The starting design was an 82-residue helical minibinder against the bacterial 5-oxoprolinase subunit PxpB, and it could not be placed on that target with any confidence. All structures and binding effects described here were computed, and none was measured.

Target sequence: MGQAGFPRFLWAGDACVVVEFGDHIDLDINARVRLEARKLEEAAPSWLVETVPTYRSLAVYIDPWSASRKEAMEGVQKICEGTGTIVAREAERVDLPVFYGEEYGPDMERVCSHTGLSPEKVVHLHSAPEYHVYMIGFSPGFPYLGGMDPALDTPRLGNPRTVIPAGSVGIAGMQTGVYPSETPGGWNIIGRTPLKLFDPERRQPFLLGPGMTIRFVPVDRATFLQMSEKDGGPAR

Starting binder: SRRERWRRSLKRIQKKLEAAKTLDDLREVREELKEWVRAVMIFQPMQREEELEKLDDMNMDNFDEAYAVLRGIIRYLLLLLQ

Predicted complex (target, then binder):
């Protein structure tokens, strides 16, 4: 069941149990993390405050007033080591339209220069695969994606930009991702999606969640601008 | 709660930033923010690394640029704690 020597159960401070399911990024390990988080949430033991899944581990926060450390650890172990059927699920898929390059991808030339690829080839390689979402930690945290073609590897900028618009699509090293909110950032920006990944006024504020898959779908400027107006964005 | 304590400590750092007048003041804010990221984001290694890299790589030779980066990071982290 998984990698030898796992799962491992470790205290982190006095109120969190970390359950490690492996030592590398892997789709099956990440699926196990999400399954175990769901099992804990469904069991809803009195000592459980919250779970925080990462790409290969699960942080389980404990109410020390509801259980001793021994009781909490044994409870986590029983749930995470208990028999569970991993039910195959169809991965929920999101097609993210992206306008690549120009003012929305100011670092496209930098990526092309570093990789030796044409802009058209960068777009093809970036948009071809299905990406797995490893959303980590605080919501609406940066959605970390697995599956980028290694040919796109480009070092981050020397200095971060002071403002990266929400929806910006970036590359940094072997990683790609989408900025859900305006923030400073050092990733090479190659495009922008017109879709809002995070909107606190929506009933479901987050477009993306762990376990989903994404395809980037190149669109032209006219389509990008039209979609931006439909989502109520006044500026581009 | 933990989120409320984290928000309060981050808001204290925000107030220090708002009062900053010199590059040395900004360096102090940057170090406090790095400590906050290290202490709070122990289970979010990719996001933790990203925020620390922004703080390590930022240009500390220009007051207005450094101020803008620190302000942007603090506002983003506060959003994540909502």
């Amino acid at each position: 069941m998984g990698q030898a020597g796992f799962p491992r159960f470790l205290w982190a401070g006095d109120a969190c149990v970390v359950v490690e399911f492996g030592d590398h990024i892997d789709l099956d390990i990440n699926a196990r993390v999400r399954l175990e988080a769901r099992k804990l949430e469904e069991a809803a033991p009195s000592w459980l405050v919250e779970t925080v899944p990462t790409y290969r581990s699960l942080a389980v926060y404990i109410d020390p007033w509801s259980a001793s450390r021994k009781e909490a650890m044994e409870g986590v172990q029983k749930i995470c080591e208990g028999t569970g059927t991993i039910v195959a699920r169809e991965a929920e898929r999101v097609d993210l339209p992206v306008f690549y390059g120009e003012e929305y991808g100011p670092d496209m030339e930098r990526v092309c220069s570093h990789t030796g690829l044409s802009p058209e080839k960068v777009v093809h390689l970036h948009s071809a695969p299905e990406y797995h979402v490893y959303m980590i930690g605080f919501s609406p945290g940066f959605p970390y994606l697995g599956g980028m073609d290694p040919a796109l590897d480009t070092p981050r900028l020397g200095n971060p930009r002071t403002v990266i618009p929400a929806g910006s699509v970036g590359i940094a090293g072997m990683q790609t991702g989408v900025y859900p909110s305006e923030t400073p950032g050092g990733w090479n920006i190659i495009g922008r999606t017109p879709l809002k990944l995070f909107d606190p006024e929506r009933r479901q504020p987050f477009l993306l969640g762990p376990g989903m898959t994404i395809r980037f779908v190149p669109v032209d400027r006219a389509t990008f601008l039209q979609m931006s107006e439909k989502d109520g964005g006044p500026a581009r | 709660s933990r989120r409320e304590r984290w928000r309060r400590s981050l808001k204290r750092i925000q107030k220090k930033l708002e009062a900053a007048k010199t590059l040395d003041d900004l360096r102090e804010v940057r170090e406090e923010l790095k400590e906050w990221v290290r202490a709070v984001m122990i289970f979010q290694p990719m996001q933790r690394e990203e925020e620390l890299e922004k703080l390590d790589d930022m240009n500390m030779d220009n007051f207005d640029e450094a101020y803008a980066v620190l302000r942007g990071i603090i506002r983003y982290l506060l959003l994540l704690l909502q």

Each mutant was made from, and compared with, the best design up to that point, which I call the reference.

The first mutant, M46W/N59D, was a poorer predicted binder than the start. It put a bulky indole in place of a flexible methionine in the binder's third helix and added a negative charge to a loop. Neither design had a reliable placement, so contacts could not explain the result, and neither replacement could be blamed alone.

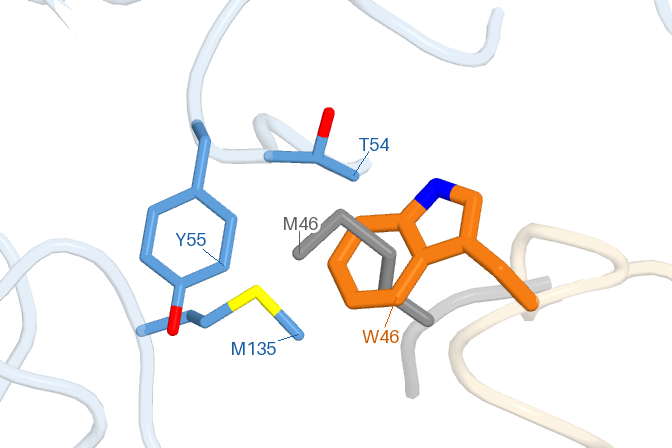
M46W near target T54, Y55 and M135, with the old binder laid onto the new pose, the old side chain in gray, the new one in orange and target residues in blue. These views use one predicted model apiece and draw its polar contacts as dashes; the text follows the consensus of the predictions, so the two can differ.

M46K/K54I also reduced predicted binding. Within helix 3, it turned a hydrophobic residue into a charged one and a charged residue into a branched hydrophobic one. The binding mode was still too uncertain to show which mattered, and the start remained the reference.

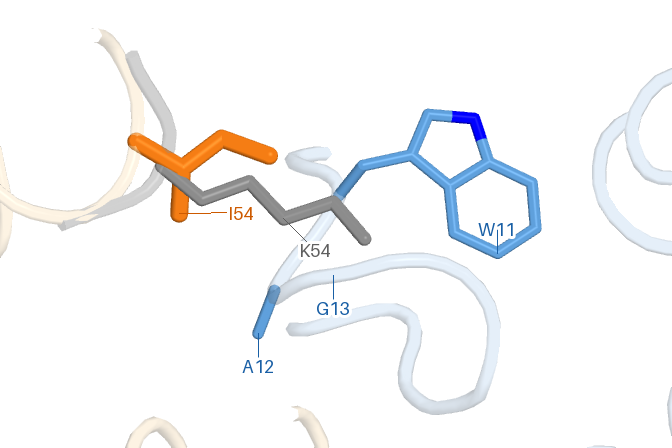
K54I with target W11, A12 and G13, the old binder laid onto the new pose.

D57N improved predicted binding and became the reference. With a neutral amide replacing this carboxylate in helix 3, the binder took up a credible position, in which the backbone of its N57 hydrogen-bonded to target N159. Since that bond used the main chain, the side chain's contribution was probably indirect: removing the charge may have let this part of the helix approach the target loop more easily.

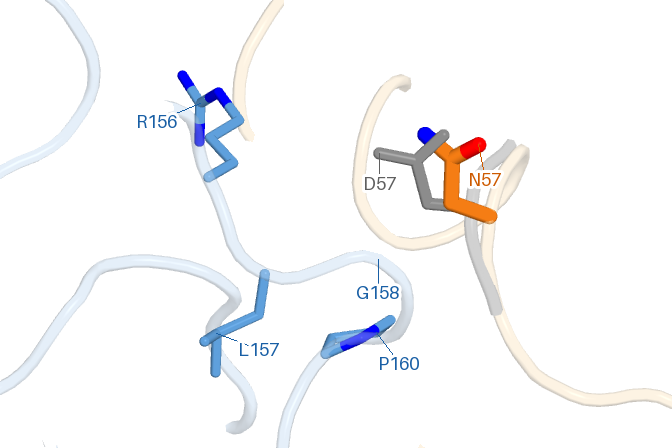
D57N beside target R156, L157, G158 and P160.

With E50F, predicted binding was sharply reduced. In the reference, the binder's E50 on helix 3 formed a salt bridge with target R156, and both hydrogen-bonded to and lay against target W187. Phenylalanine offered a ring for packing but could supply neither polar interaction, and the mutant had no dependable placement.

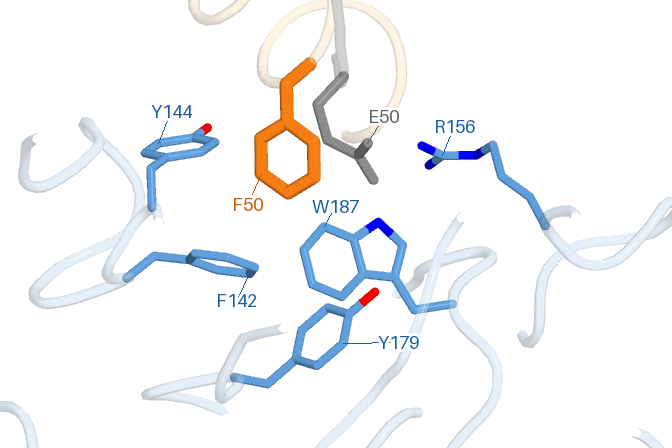
Binder E50F among target F142, Y144, R156, Y179 and W187.

Y76W was far inferior by the score. The tyrosine, in the binder's fourth helix, had rested on target loop residues S181 and T183, whereas the tryptophan version could not be positioned reliably. Keeping an aromatic ring was evidently not enough, perhaps because the larger indole fitted this loop poorly.

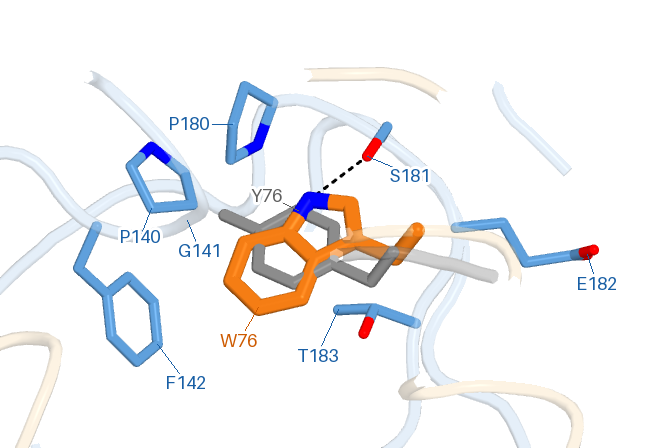
Y76W near target P140 to F142 and P180 to T183.

E50A gave a much poorer predicted binder. Alanine removed the carboxylate that had engaged target R156 and W187, and the binding mode again became uncertain. As both a small and a large nonpolar residue had done badly here, loss of the glutamate's polar interactions was a likelier explanation than crowding alone.

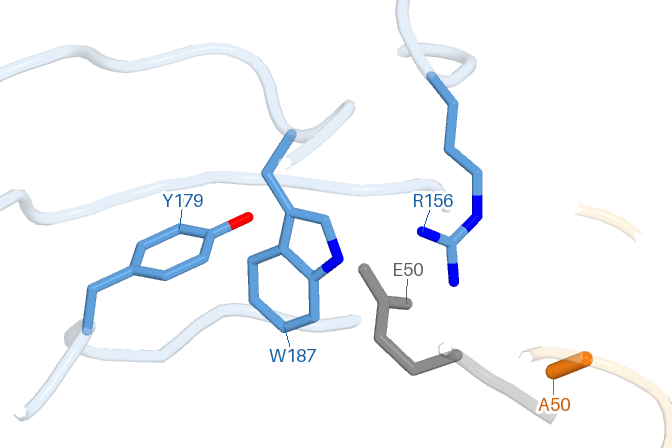
Binder E50A with target R156, Y179 and W187, the mutant laid onto the earlier design's pose.

M41F/L80M was superior by the score, and both replacements were carried forward. Binder loop position 41 stayed against target F138, now offering one aromatic ring to another. In helix 4, L80 had also touched F138, while the more flexible M80 lay against target P140. Either could have improved the fit to this hydrophobic loop, but they were not tested separately.

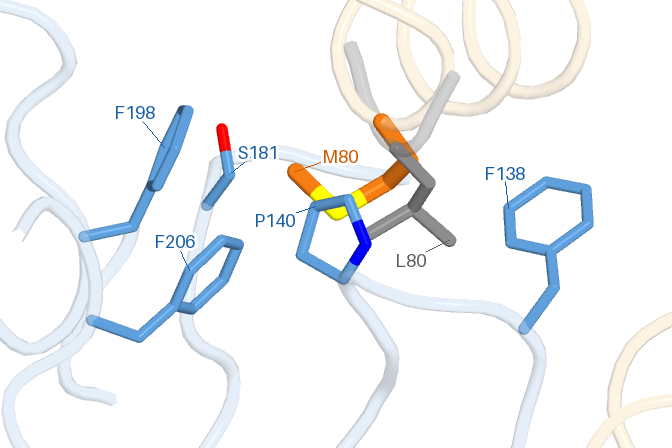
L80M with target F138, P140, S181, F198 and F206.

Q47V/E65G greatly reduced predicted binding. The binder's Q47, in helix 3, had only grazed target G137, G141, F142 and Y144, and its E65, in helix 4, had scarcely reached target T162. Such light contacts did little to explain why the mutant lost its defined placement. Valine and glycine both favor helices less than the residues they replaced, so the cost may have been to the binder's own structure.

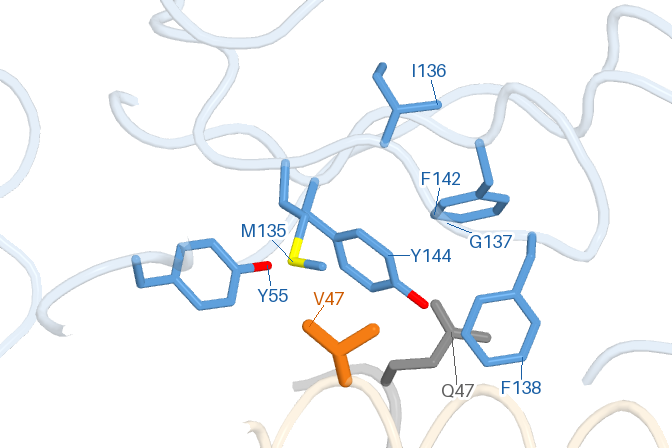
Q47V near target Y55, G137, F138, F142 and Y144.

The mutant F41Q/F43M was a far poorer predicted binder. In the reference, binder F41 met target F138, while F43, in the same binder loop, sat on a strand surface formed by target A12, C16, V18 and A59. Small, mostly nonpolar residues like these make a good bed for a flat ring. Removing both rings left the binding mode unresolved, probably through lost hydrophobic packing, though the share of each was unknown.

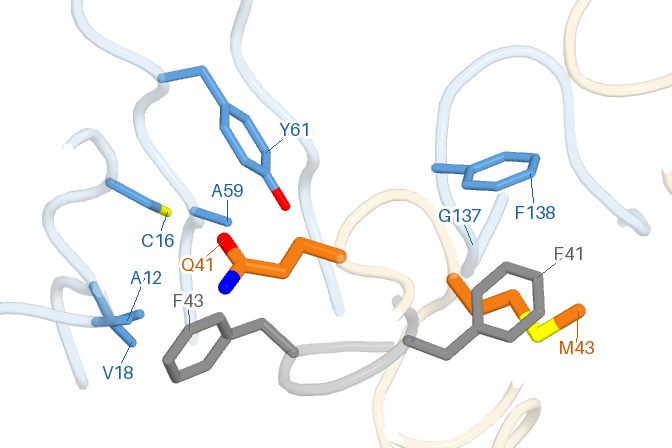
F43M and F41Q with target A12, C16, V18, A59, Y61 and F138, the mutant laid onto the earlier design's pose.

E53Y produced a better predicted binder and was kept. The glutamate in helix 3 had leaned on target R156 without forming a salt bridge. Tyrosine preserved that contact and added a hydrogen bond to the backbone of target L157, although binder F43 lost its contact with target A12. Aromatic rings pack well along arginine, so the ring, the new bond or both may have helped.

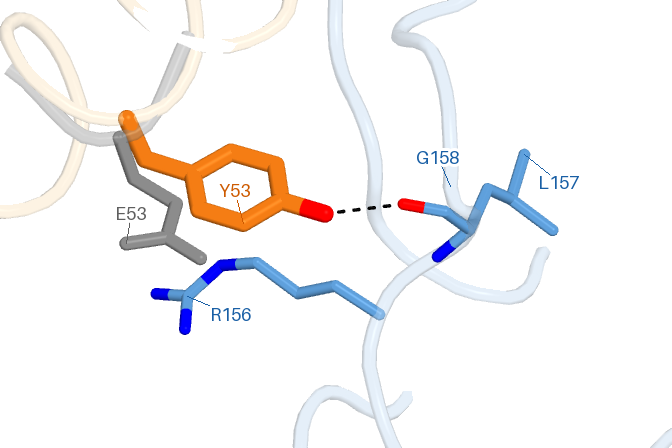
E53Y beside target R156, L157 and G158.

Predicted binding was strongly reduced by K54L. The lysine, in helix 3, had hydrogen-bonded to target T183 and to the backbone of target P184, while also lying against that proline. Leucine touched target P160, P184 and G185 but made neither bond, and the backbone bond from binder N57 to target N159 disappeared too. Broader nonpolar contact apparently did not compensate for the lost polar interactions.

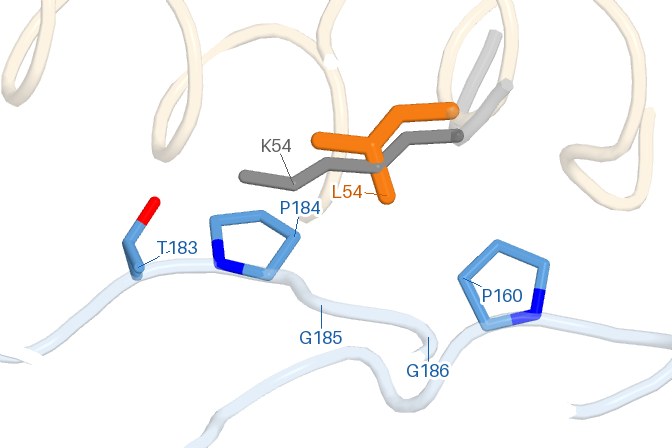
K54L with target P160 and T183 to G186.

Q47P was markedly inferior by the score. The binder's glutamine had only brushed target F142 and Y144, yet the proline mutant had no trustworthy placement. Proline lacks the backbone NH used in helical hydrogen bonding and restricts the chain's geometry. Together with the earlier mutant containing valine, this suggested that position 47 mattered mainly for the shape of helix 3.

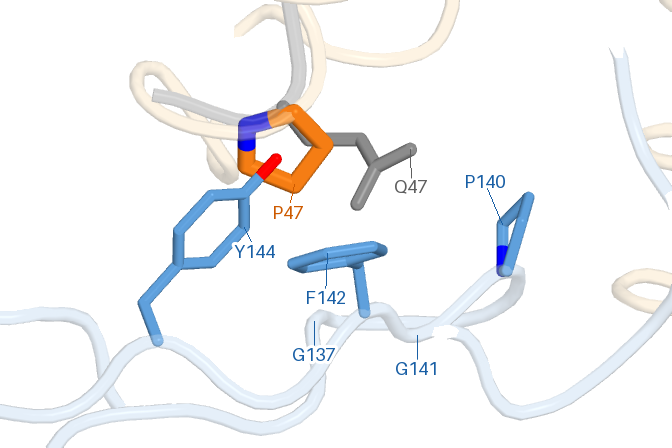
Q47P near target G137, P140, G141, F142 and Y144, the mutant laid onto the earlier design's pose.

M46E made the design a much poorer predicted binder. The methionine in helix 3 had nestled against target Y55, Y144 and Q175, and with glutamate the complex became uncertain. Placing a carboxylate against this largely aromatic patch probably carried a desolvation cost. The earlier tryptophan and lysine mutants were consistent with a preference for a moderately sized, uncharged side chain, although each included another replacement.

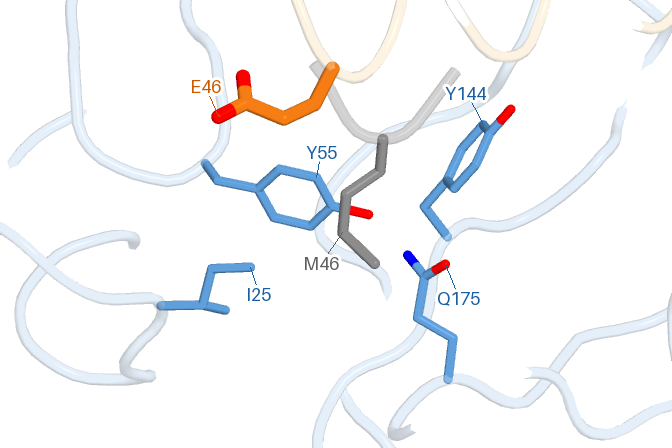
M46E among target I25, Y55, Y144 and Q175.

For R2G/K54H, predicted binding was heavily reduced. The binder's R2, in helix 1, had formed a salt bridge with the target's E50 and rested on target Y61, which glycine had no side chain to reproduce. Histidine, shorter than lysine and usually neutral, may have been unable to keep the bonds from binder position 54 to target T183 and P184. The mutant could not be placed with confidence, and either loss could have been responsible.

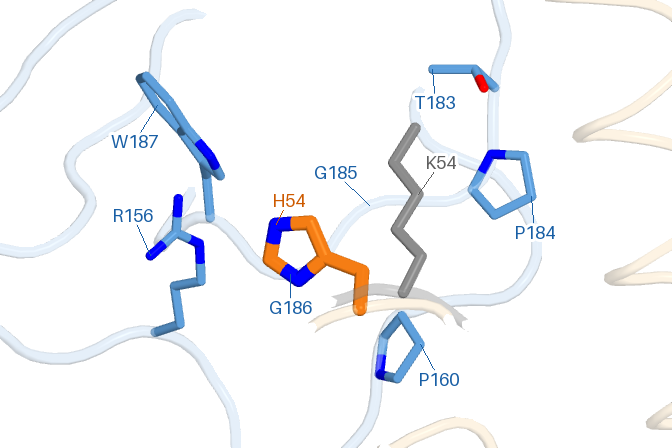
K54H with target R156, P160 and T183 to W187, the mutant laid onto the earlier design's pose.

Y53W/I73M improved predicted binding and became the reference. Tryptophan gave up the tyrosine's hydrogen bond to target L157 but spread across target R156, L157, G158, N159, P160 and G186. In helix 4, methionine lay on target P184 as isoleucine had. Elsewhere, binder A68 gained contact with target T162, and binder K54 lost its bond to target T183, which suggested that this particular bond was dispensable. The indole's broad coverage was a plausible source of the gain, but its effect could not be separated from that of I73M.

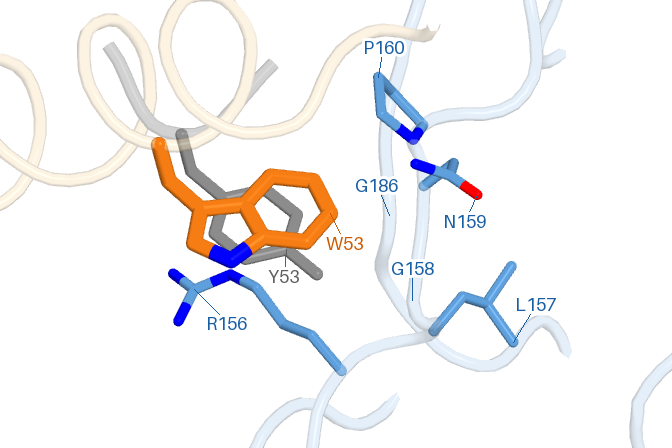
Y53W alongside target R156 to P160 and G186.

That mutant was the best design overall and a far better predicted binder than the start, from which it differed by M41F/E53W/D57N/I73M/L80M. Its interface was modelled with confidence.

Final binder: SRRERWRRSLKRIQKKLEAAKTLDDLREVREELKEWVRAVFIFQPMQREEELWKLDNMNMDNFDEAYAVLRGMIRYLLLMLQ

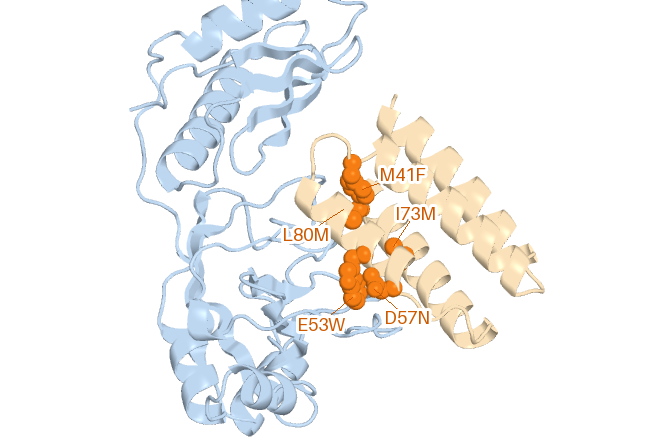
The whole final complex, with the target in pale blue, the binder in pale orange and the side chains that differ from the start as orange spheres.

Taken together, the predictions favored a binder whose third helix combined specific polar contacts with broad packing. That meant glutamate at 50 for target R156 and W187, lysine at 54 for the backbone of target P184, and a large aromatic at 53 along the target loop from R156 to P160. Neutral asparagine was preferred to aspartate at 57, and methionine at 46 suited target Y55, Y144 and Q175.

Around that helix, the favored contacts were mostly hydrophobic. In the final model, binder W6, V40, F41, M80 and L81 gathered around target F138, and binder F43 covered target A12, C16, V18, A59 and Y61. Helix 4 set A68 and V69 against target T162, V69 and M73 against P184, Y76 against S181 and T183, and L79 against F198. Binder R2 added a salt bridge to the target's E50. Several of these positions were never varied alone, so their roles rested largely on the modelled structure.

The predictions argued against nonpolar replacements at binder positions 50 and 54, a charge at 46, tryptophan at 76 and poor helix formers at 47. They also disfavored stripping both aromatic rings from the binder loop that carried F41 and F43.